The starting design was a 63-residue minibinder that laid its first helix across a bacterial DUF2267 domain-containing protein.

Target sequence: MDYQIFLDSVKRLQFIRTADAADAAIKAVLGILASSMNREQAEKFVSKLPEPLTIKTLRSPQARPLDITIEEFFDEIGSEFKLNTGQAKKLVDTVFRLTKDAVGEETITEVEFDMPAEVAEELEAA

Starting binder: NRSRRRRRRLAAFLRFLIFLLRLRRRYYARRGNGENSDEALEFYTEMEKEVEEEERKVVEEEQ

The binder's F16, F19, L20 and L23 covered a largely nonpolar patch around the target's A28, G31 and I32, with F13 on target T57. Binder R24 and Y27 met the target loop from A63 to D67, while R15, R26, R30 and R31 paired with the target's acidic E72, E76 and E80.

All structures here were predicted, and every verdict on binding came from scoring their interfaces, not from experiment. Each variant was compared with the template, the best design up to that point.

## Variant 1

N1→S, L23→V and N36→E together were favored by the calculation and became the template. The smaller V23 kept target I32 and E76 but no longer reached L66. On the second helix, E36 formed a new salt bridge with target R64, a plausible source of the gain. S1 made no lasting contact.

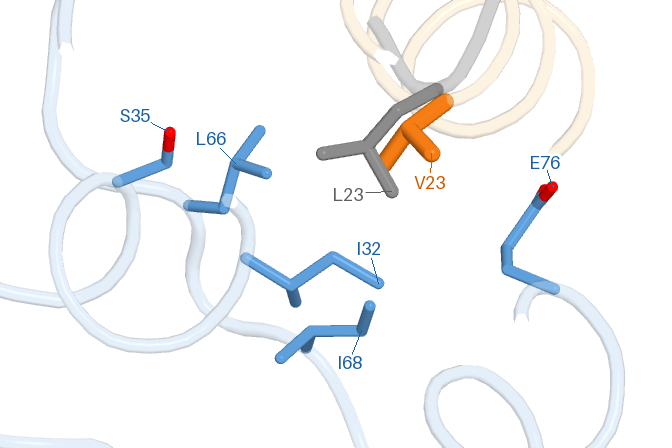
L23→V near target I32, L66 and E76, with the old side chain gray, the new one orange and target residues blue. Throughout, dashed lines are the polar contacts of just the one model drawn; a bond that most other predictions lack is treated as absent in the text.

## Variant 2

With L20→M, R24→F, S37→N and E61→A, the design scored above the template and replaced it. Flexible M20 touched target I32 as well as G31. F24 gave up arginine's hydrogen bond to the target's R64 backbone, but kept A63 and L66 and added S35. The arginine had started near target R59, so a neutral ring may have eased repulsion while improving packing. N37 and A61 lay outside the interface.

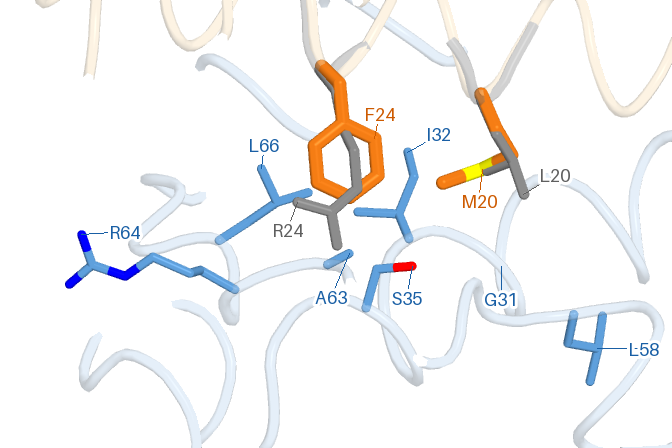
R24→F and L20→M beside target G31, I32, S35, A63 and L66.

## Variant 3

I18→L, R26→N and R56→D were expected to hurt, and the template stood. Only position 26 touched the target, where a salt bridge to E76 became a neutral hydrogen bond, probably a poorer match for this acidic edge.

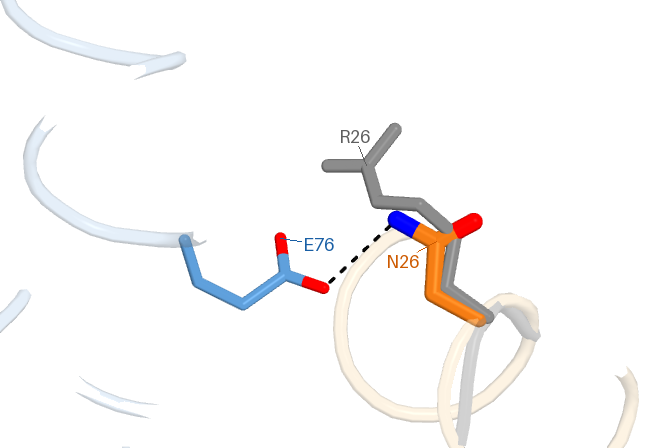
R26→N next to target E76.

## Variant 4

The calculation strongly disfavored F16→V, M20→S, R26→K and R31→Y. V16 lost target G31 and L58, and S20 lost G31 and I32, which likely hollowed out the nonpolar core. K26 still paired with target E76, but Y31 could not replace the salt bridge to E72. The binder shifted, and its F24 came away.

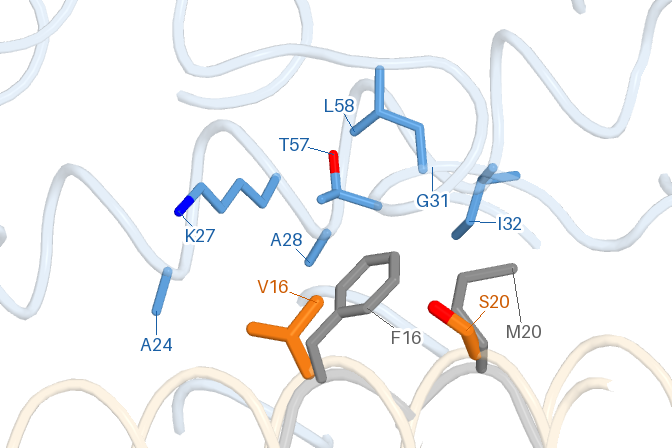
F16→V and M20→S among target A24, K27, G31, I32 and L58.

## Variant 5

F16→Y, Y27→L, R31→M and Y44→H scored below the template. Y16 hydrogen-bonded to the target's T57 backbone but left G31 and L58, and H44 bonded to target S60. L27 and M31 still lay against the target loop, but neither bonded to D67's backbone, and the bridge from position 31 to E72 disappeared. The new contacts apparently did not compensate.

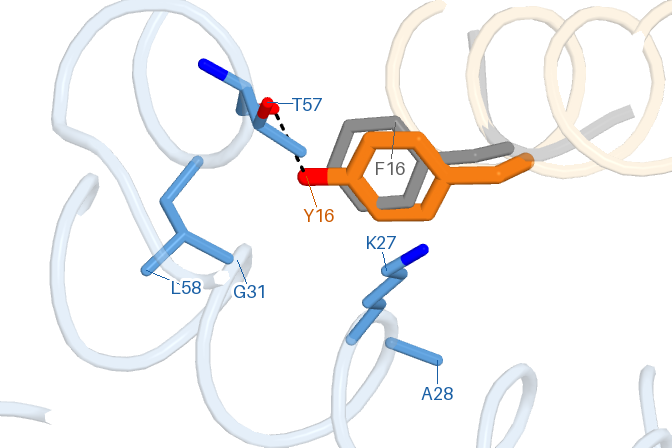
F16→Y with target K27, A28, G31, T57 and L58.

## Variant 6

A variant carrying F19→Y, V23→G, Y27→R and R31→D was much less likely to bind, by the model. No reliable placement emerged. Glycine may have weakened the helix and uncovered target I32, while aspartate would have faced the like-charged target E72.

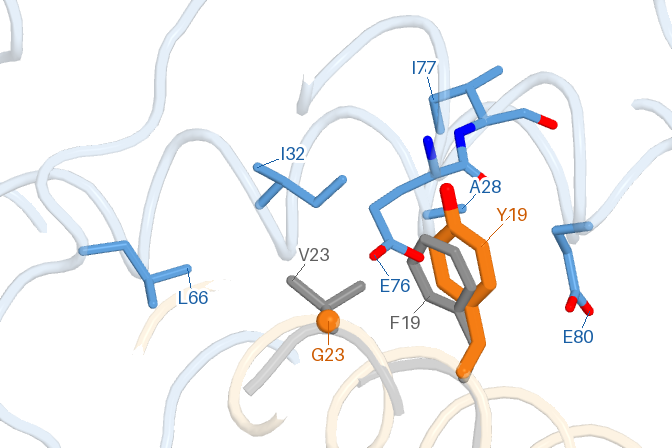
F19→Y and V23→G, overlaid on the template's pose, near target A28, I32 and E76.

## Variant 7

Y27→F, Y28→L, R30→E and R31→W were expected to reduce affinity sharply. The model could not dock this variant with confidence. Both arginines that had paired with target E72 were gone, and E30 would probably have repelled E72 and E76.

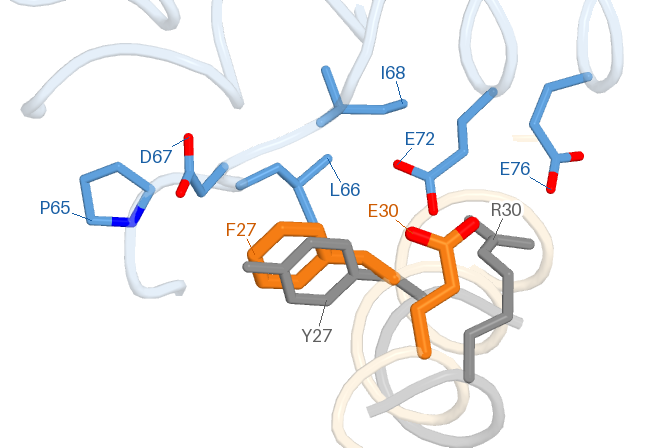
R30→E and Y27→F, overlaid on the template's pose, by target L66, D67, E72 and E76.

## Variant 8

The combination of F19→M, R26→L, Y28→F and E36→K scored far below the template. Its position on the target was uncertain. It lacked the ring that had covered target A28 and I32 and the charges that had matched E76 and R64, and any of these losses could have mattered.

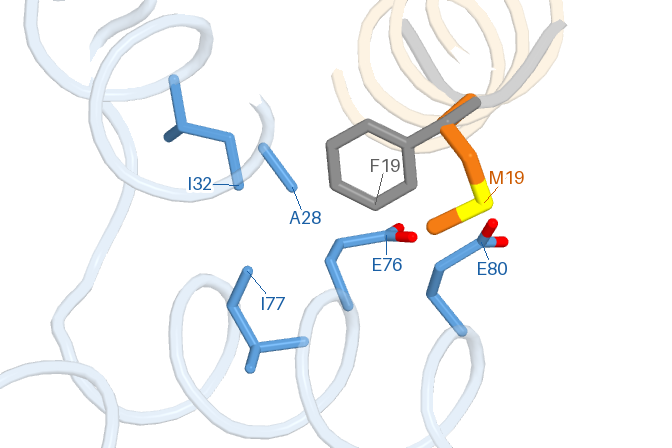
F19→M, overlaid on the template's pose, amid target A28, I32, E76 and E80.

## Variant 9

R22→F, Y27→E and R31→E were heavily disfavored by the calculation. No dependable complex was predicted. R22 had only grazed target E76, so the likelier cause was placing glutamates at positions that had bonded to the target's D67 backbone, close to acidic E72.

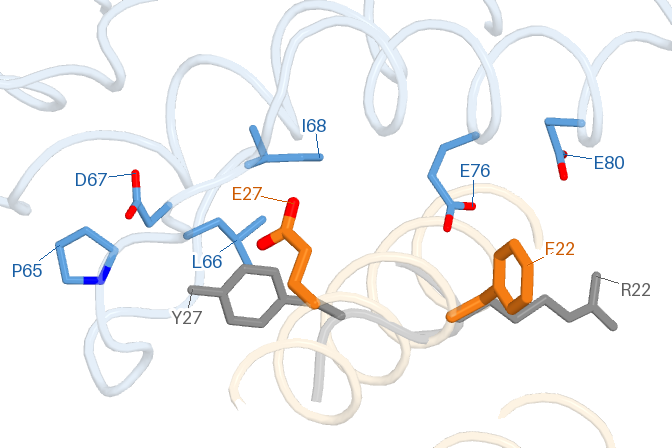
R22→F and Y27→E, overlaid on the template's pose, near target L66, D67 and E76.

## Variant 10

F13→S, F19→I, Y27→R and R31→E were expected to hurt considerably. R27 preserved tyrosine's contacts with the target loop, but S13 left target T57, I19 lost I32 and E76, and E31 lost D67 and E72. The binder slid, and new salt bridges to target D20, E76 and E80 did not rescue it.

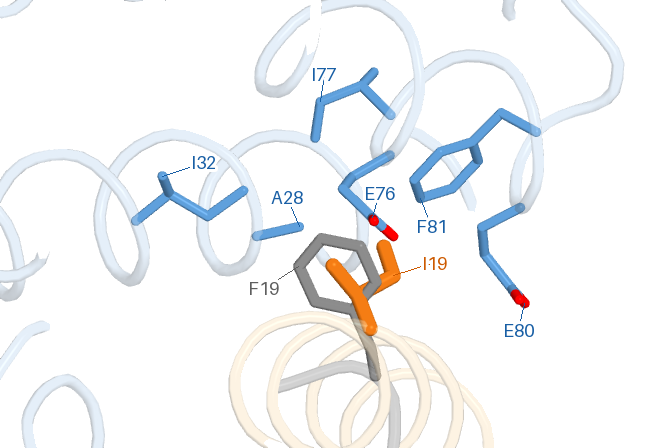
F19→I among target A28, I32, E80 and F81.

## Variant 11

The model rated F19→Y, V23→I, R26→E and R31→L far less likely to bind. It found no convincing arrangement. E26 would have confronted target E76 with a like charge, and L31 could not pair with E72, which may explain the drop.

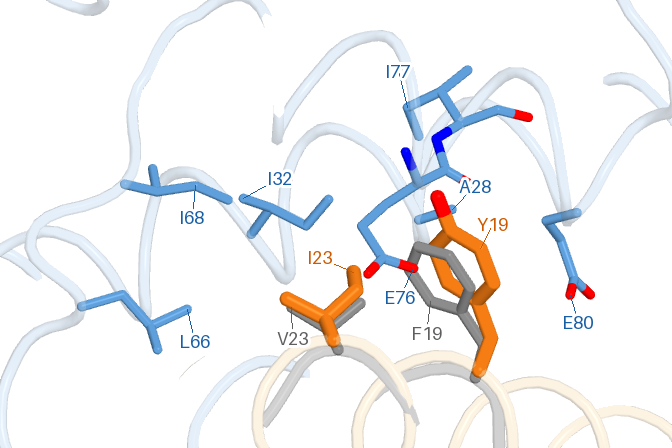
F19→Y and V23→I, overlaid on the template's pose, beside target I32, L66 and E76.

## Variant 12

F13→L, F16→V, R26→I and R31→A scored well below the template. The binder docked differently, with V16 on target E76 and I26 on K27 and L58, roughly exchanging sites, while L13 and A31 had no stable partners. Losing rings at one end and charges at the other may have removed what oriented the helix.

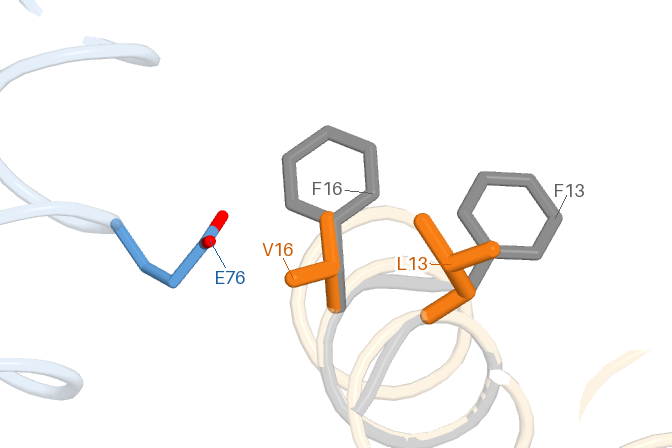
F16→V and F13→L with target E76, the template overlaid on the new pose.

## Variant 13

F16→L, V23→I and Y27→G were expected to reduce affinity. I23 reached target L66, but L16 lost G31 and L58, and G27 no longer engaged the loop. Salt bridges from binder R30 to target E76 and from E36 to R64 also lapsed. The smaller residues probably left gaps that isoleucine could not offset.

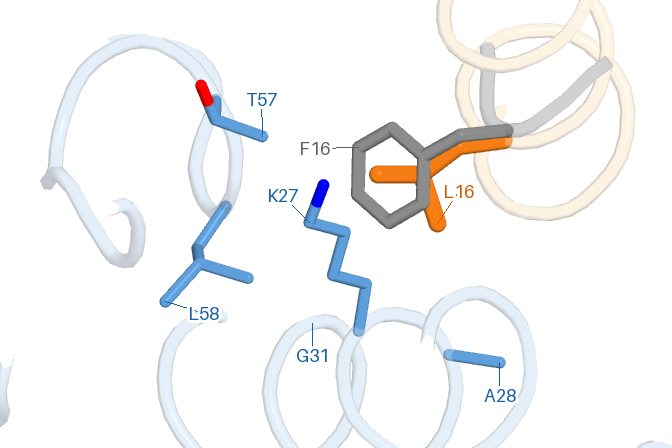
F16→L against target K27 and A28, with G31 and L58 nearby.

## Variant 14

R22→E, F24→L and R31→D were expected to hurt badly. The binder moved, bringing E22 onto target S60 and leaving L24 and D31 without lasting contacts. Binder Y27 lost target L66 and its bond to D67. Removing two positive charges and a ring seems to have loosened this end.

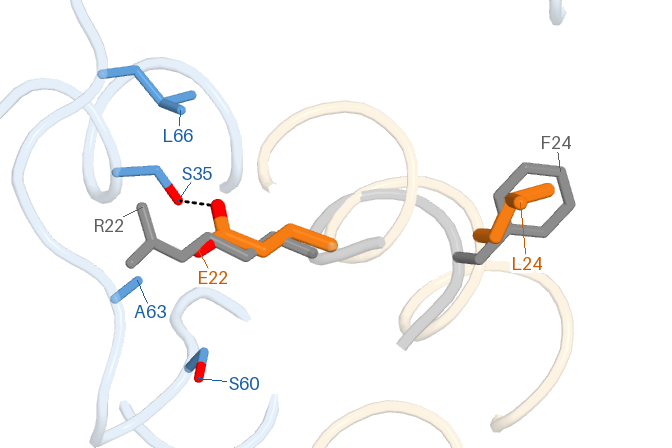
F24→L and R22→E near target S35, S60, A63 and L66, the template overlaid on the new pose.

## Variant 15

The calculation came down strongly against F19→Y, R22→L and Y44→E. In a different binding mode, L22 rested on target G31, L58 and R59, E44 paired with K56, and Y19 merely brushed E76. The added hydroxyl may have fitted poorly in phenylalanine's site, though the rearrangement obscured the cause.

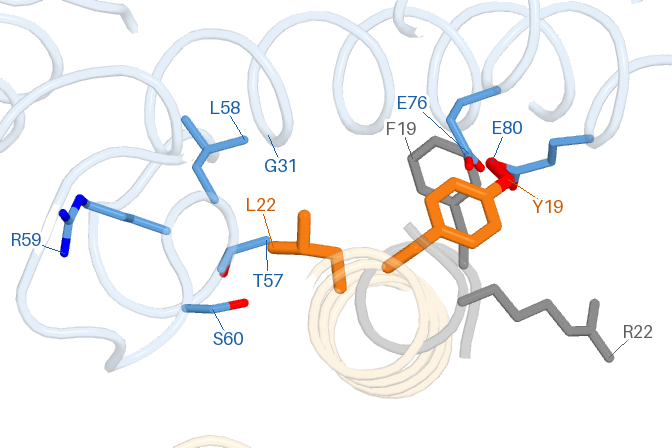
F19→Y and R22→L with target G31, L58, R59 and E76.

## Variant 16

With F13→I, F16→H, R22→E and R26→K, binding was much less likely, by the model. The prediction settled on no trustworthy complex. Histidine may have been too polar for the patch at target G31 and L58, and E22 brought negative charge near target E76.

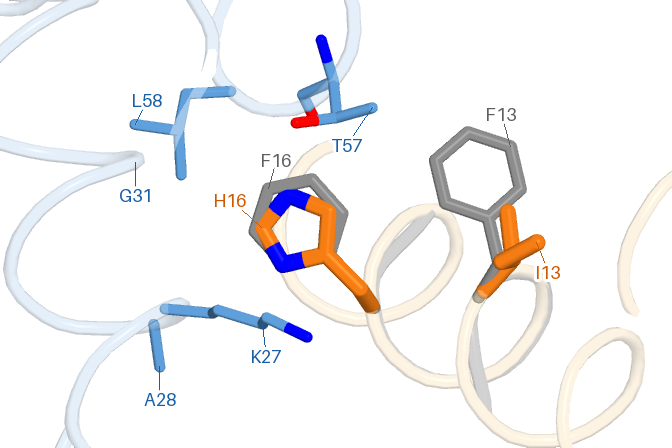
F16→H and F13→I, overlaid on the template's pose, by target K27, G31, T57 and L58.

## Variant 17

F16→Y, F19→I and F24→Y fell far below the template. Both tyrosines added hydrogen bonds, Y16 to the target's T57 and L58 backbone and Y24 to S35. However, I19 kept only target E80, losing A28, I32 and E76, and Y16 left G31. Central packing appeared to matter more than the extra bonds.

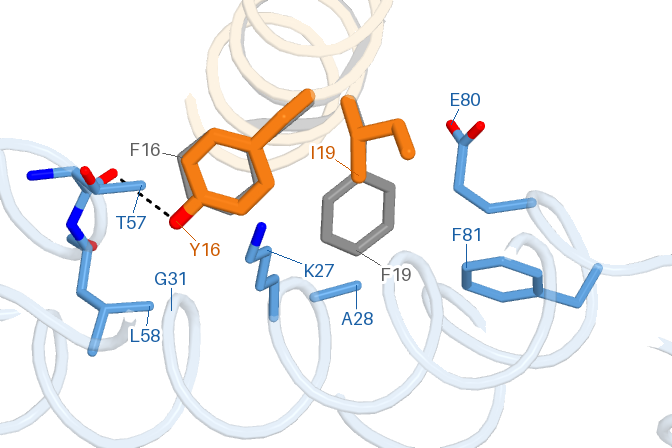
F16→Y and F19→I near target A28, T57, L58 and E80.

## Variant 18

R8→K, F13→E, G34→S and T45→S scored about level with the template, which was retained. E13 lost target T57, K8 gained a salt bridge to target D20, and neither serine held a contact. Either F13 contributed little or the new bridge offset its loss.

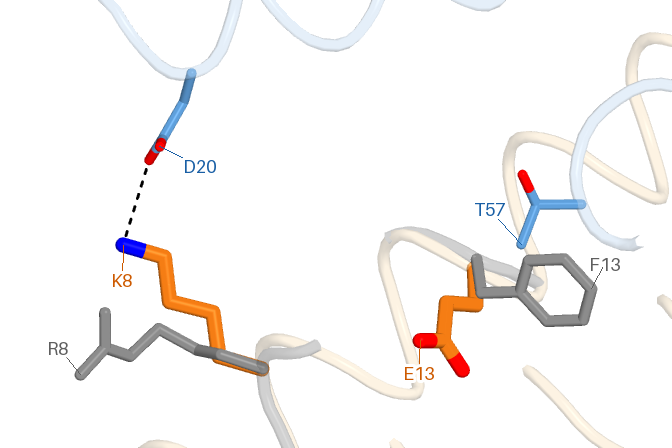
R8→K and F13→E with target D20 and T57.

## What the predictions favored

The best design was variant 2, which scored above the start and had a confidently predicted interface. It carried N1→S, L20→M, L23→V, R24→F, N36→E, S37→N and E61→A.

Final binder: SRSRRRRRRLAAFLRFLIFMLRVFRRYYARRGNGEENDEALEFYTEMEKEVEEEERKVVEAEQ

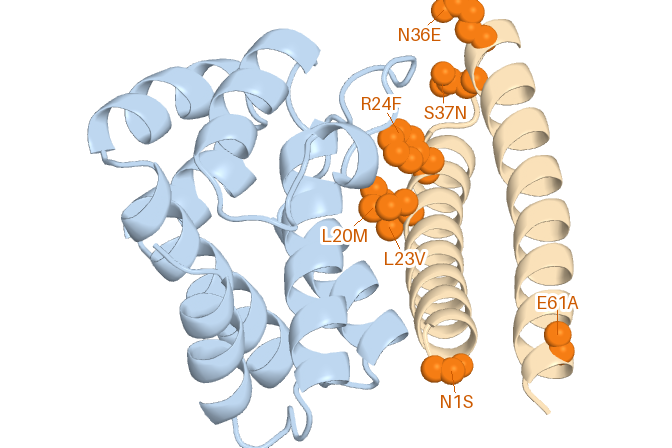
The final complex, with the target pale blue, the binder pale orange and side chains changed from the start as orange spheres.

Because replacements always came in groups, each position's role remained an inference. The predictions favored a nonpolar binder face, with phenylalanines at 16 and 19 and methionine at 20 over the target's A28, G31, I32 and L58. Compact V23 sufficed against target I32, with F24 and Y27 covering the loop around L66.

Around that core, the model preferred complementary charges: binder R26, R30 and R31 toward target E72 and E76, and E36 toward target R64. Position 13 appeared more tolerant. The changes to avoid were shrinking the core side chains, making F16 or F19 more polar, replacing Y27 or R31, and turning acidic residues toward the target's glutamates.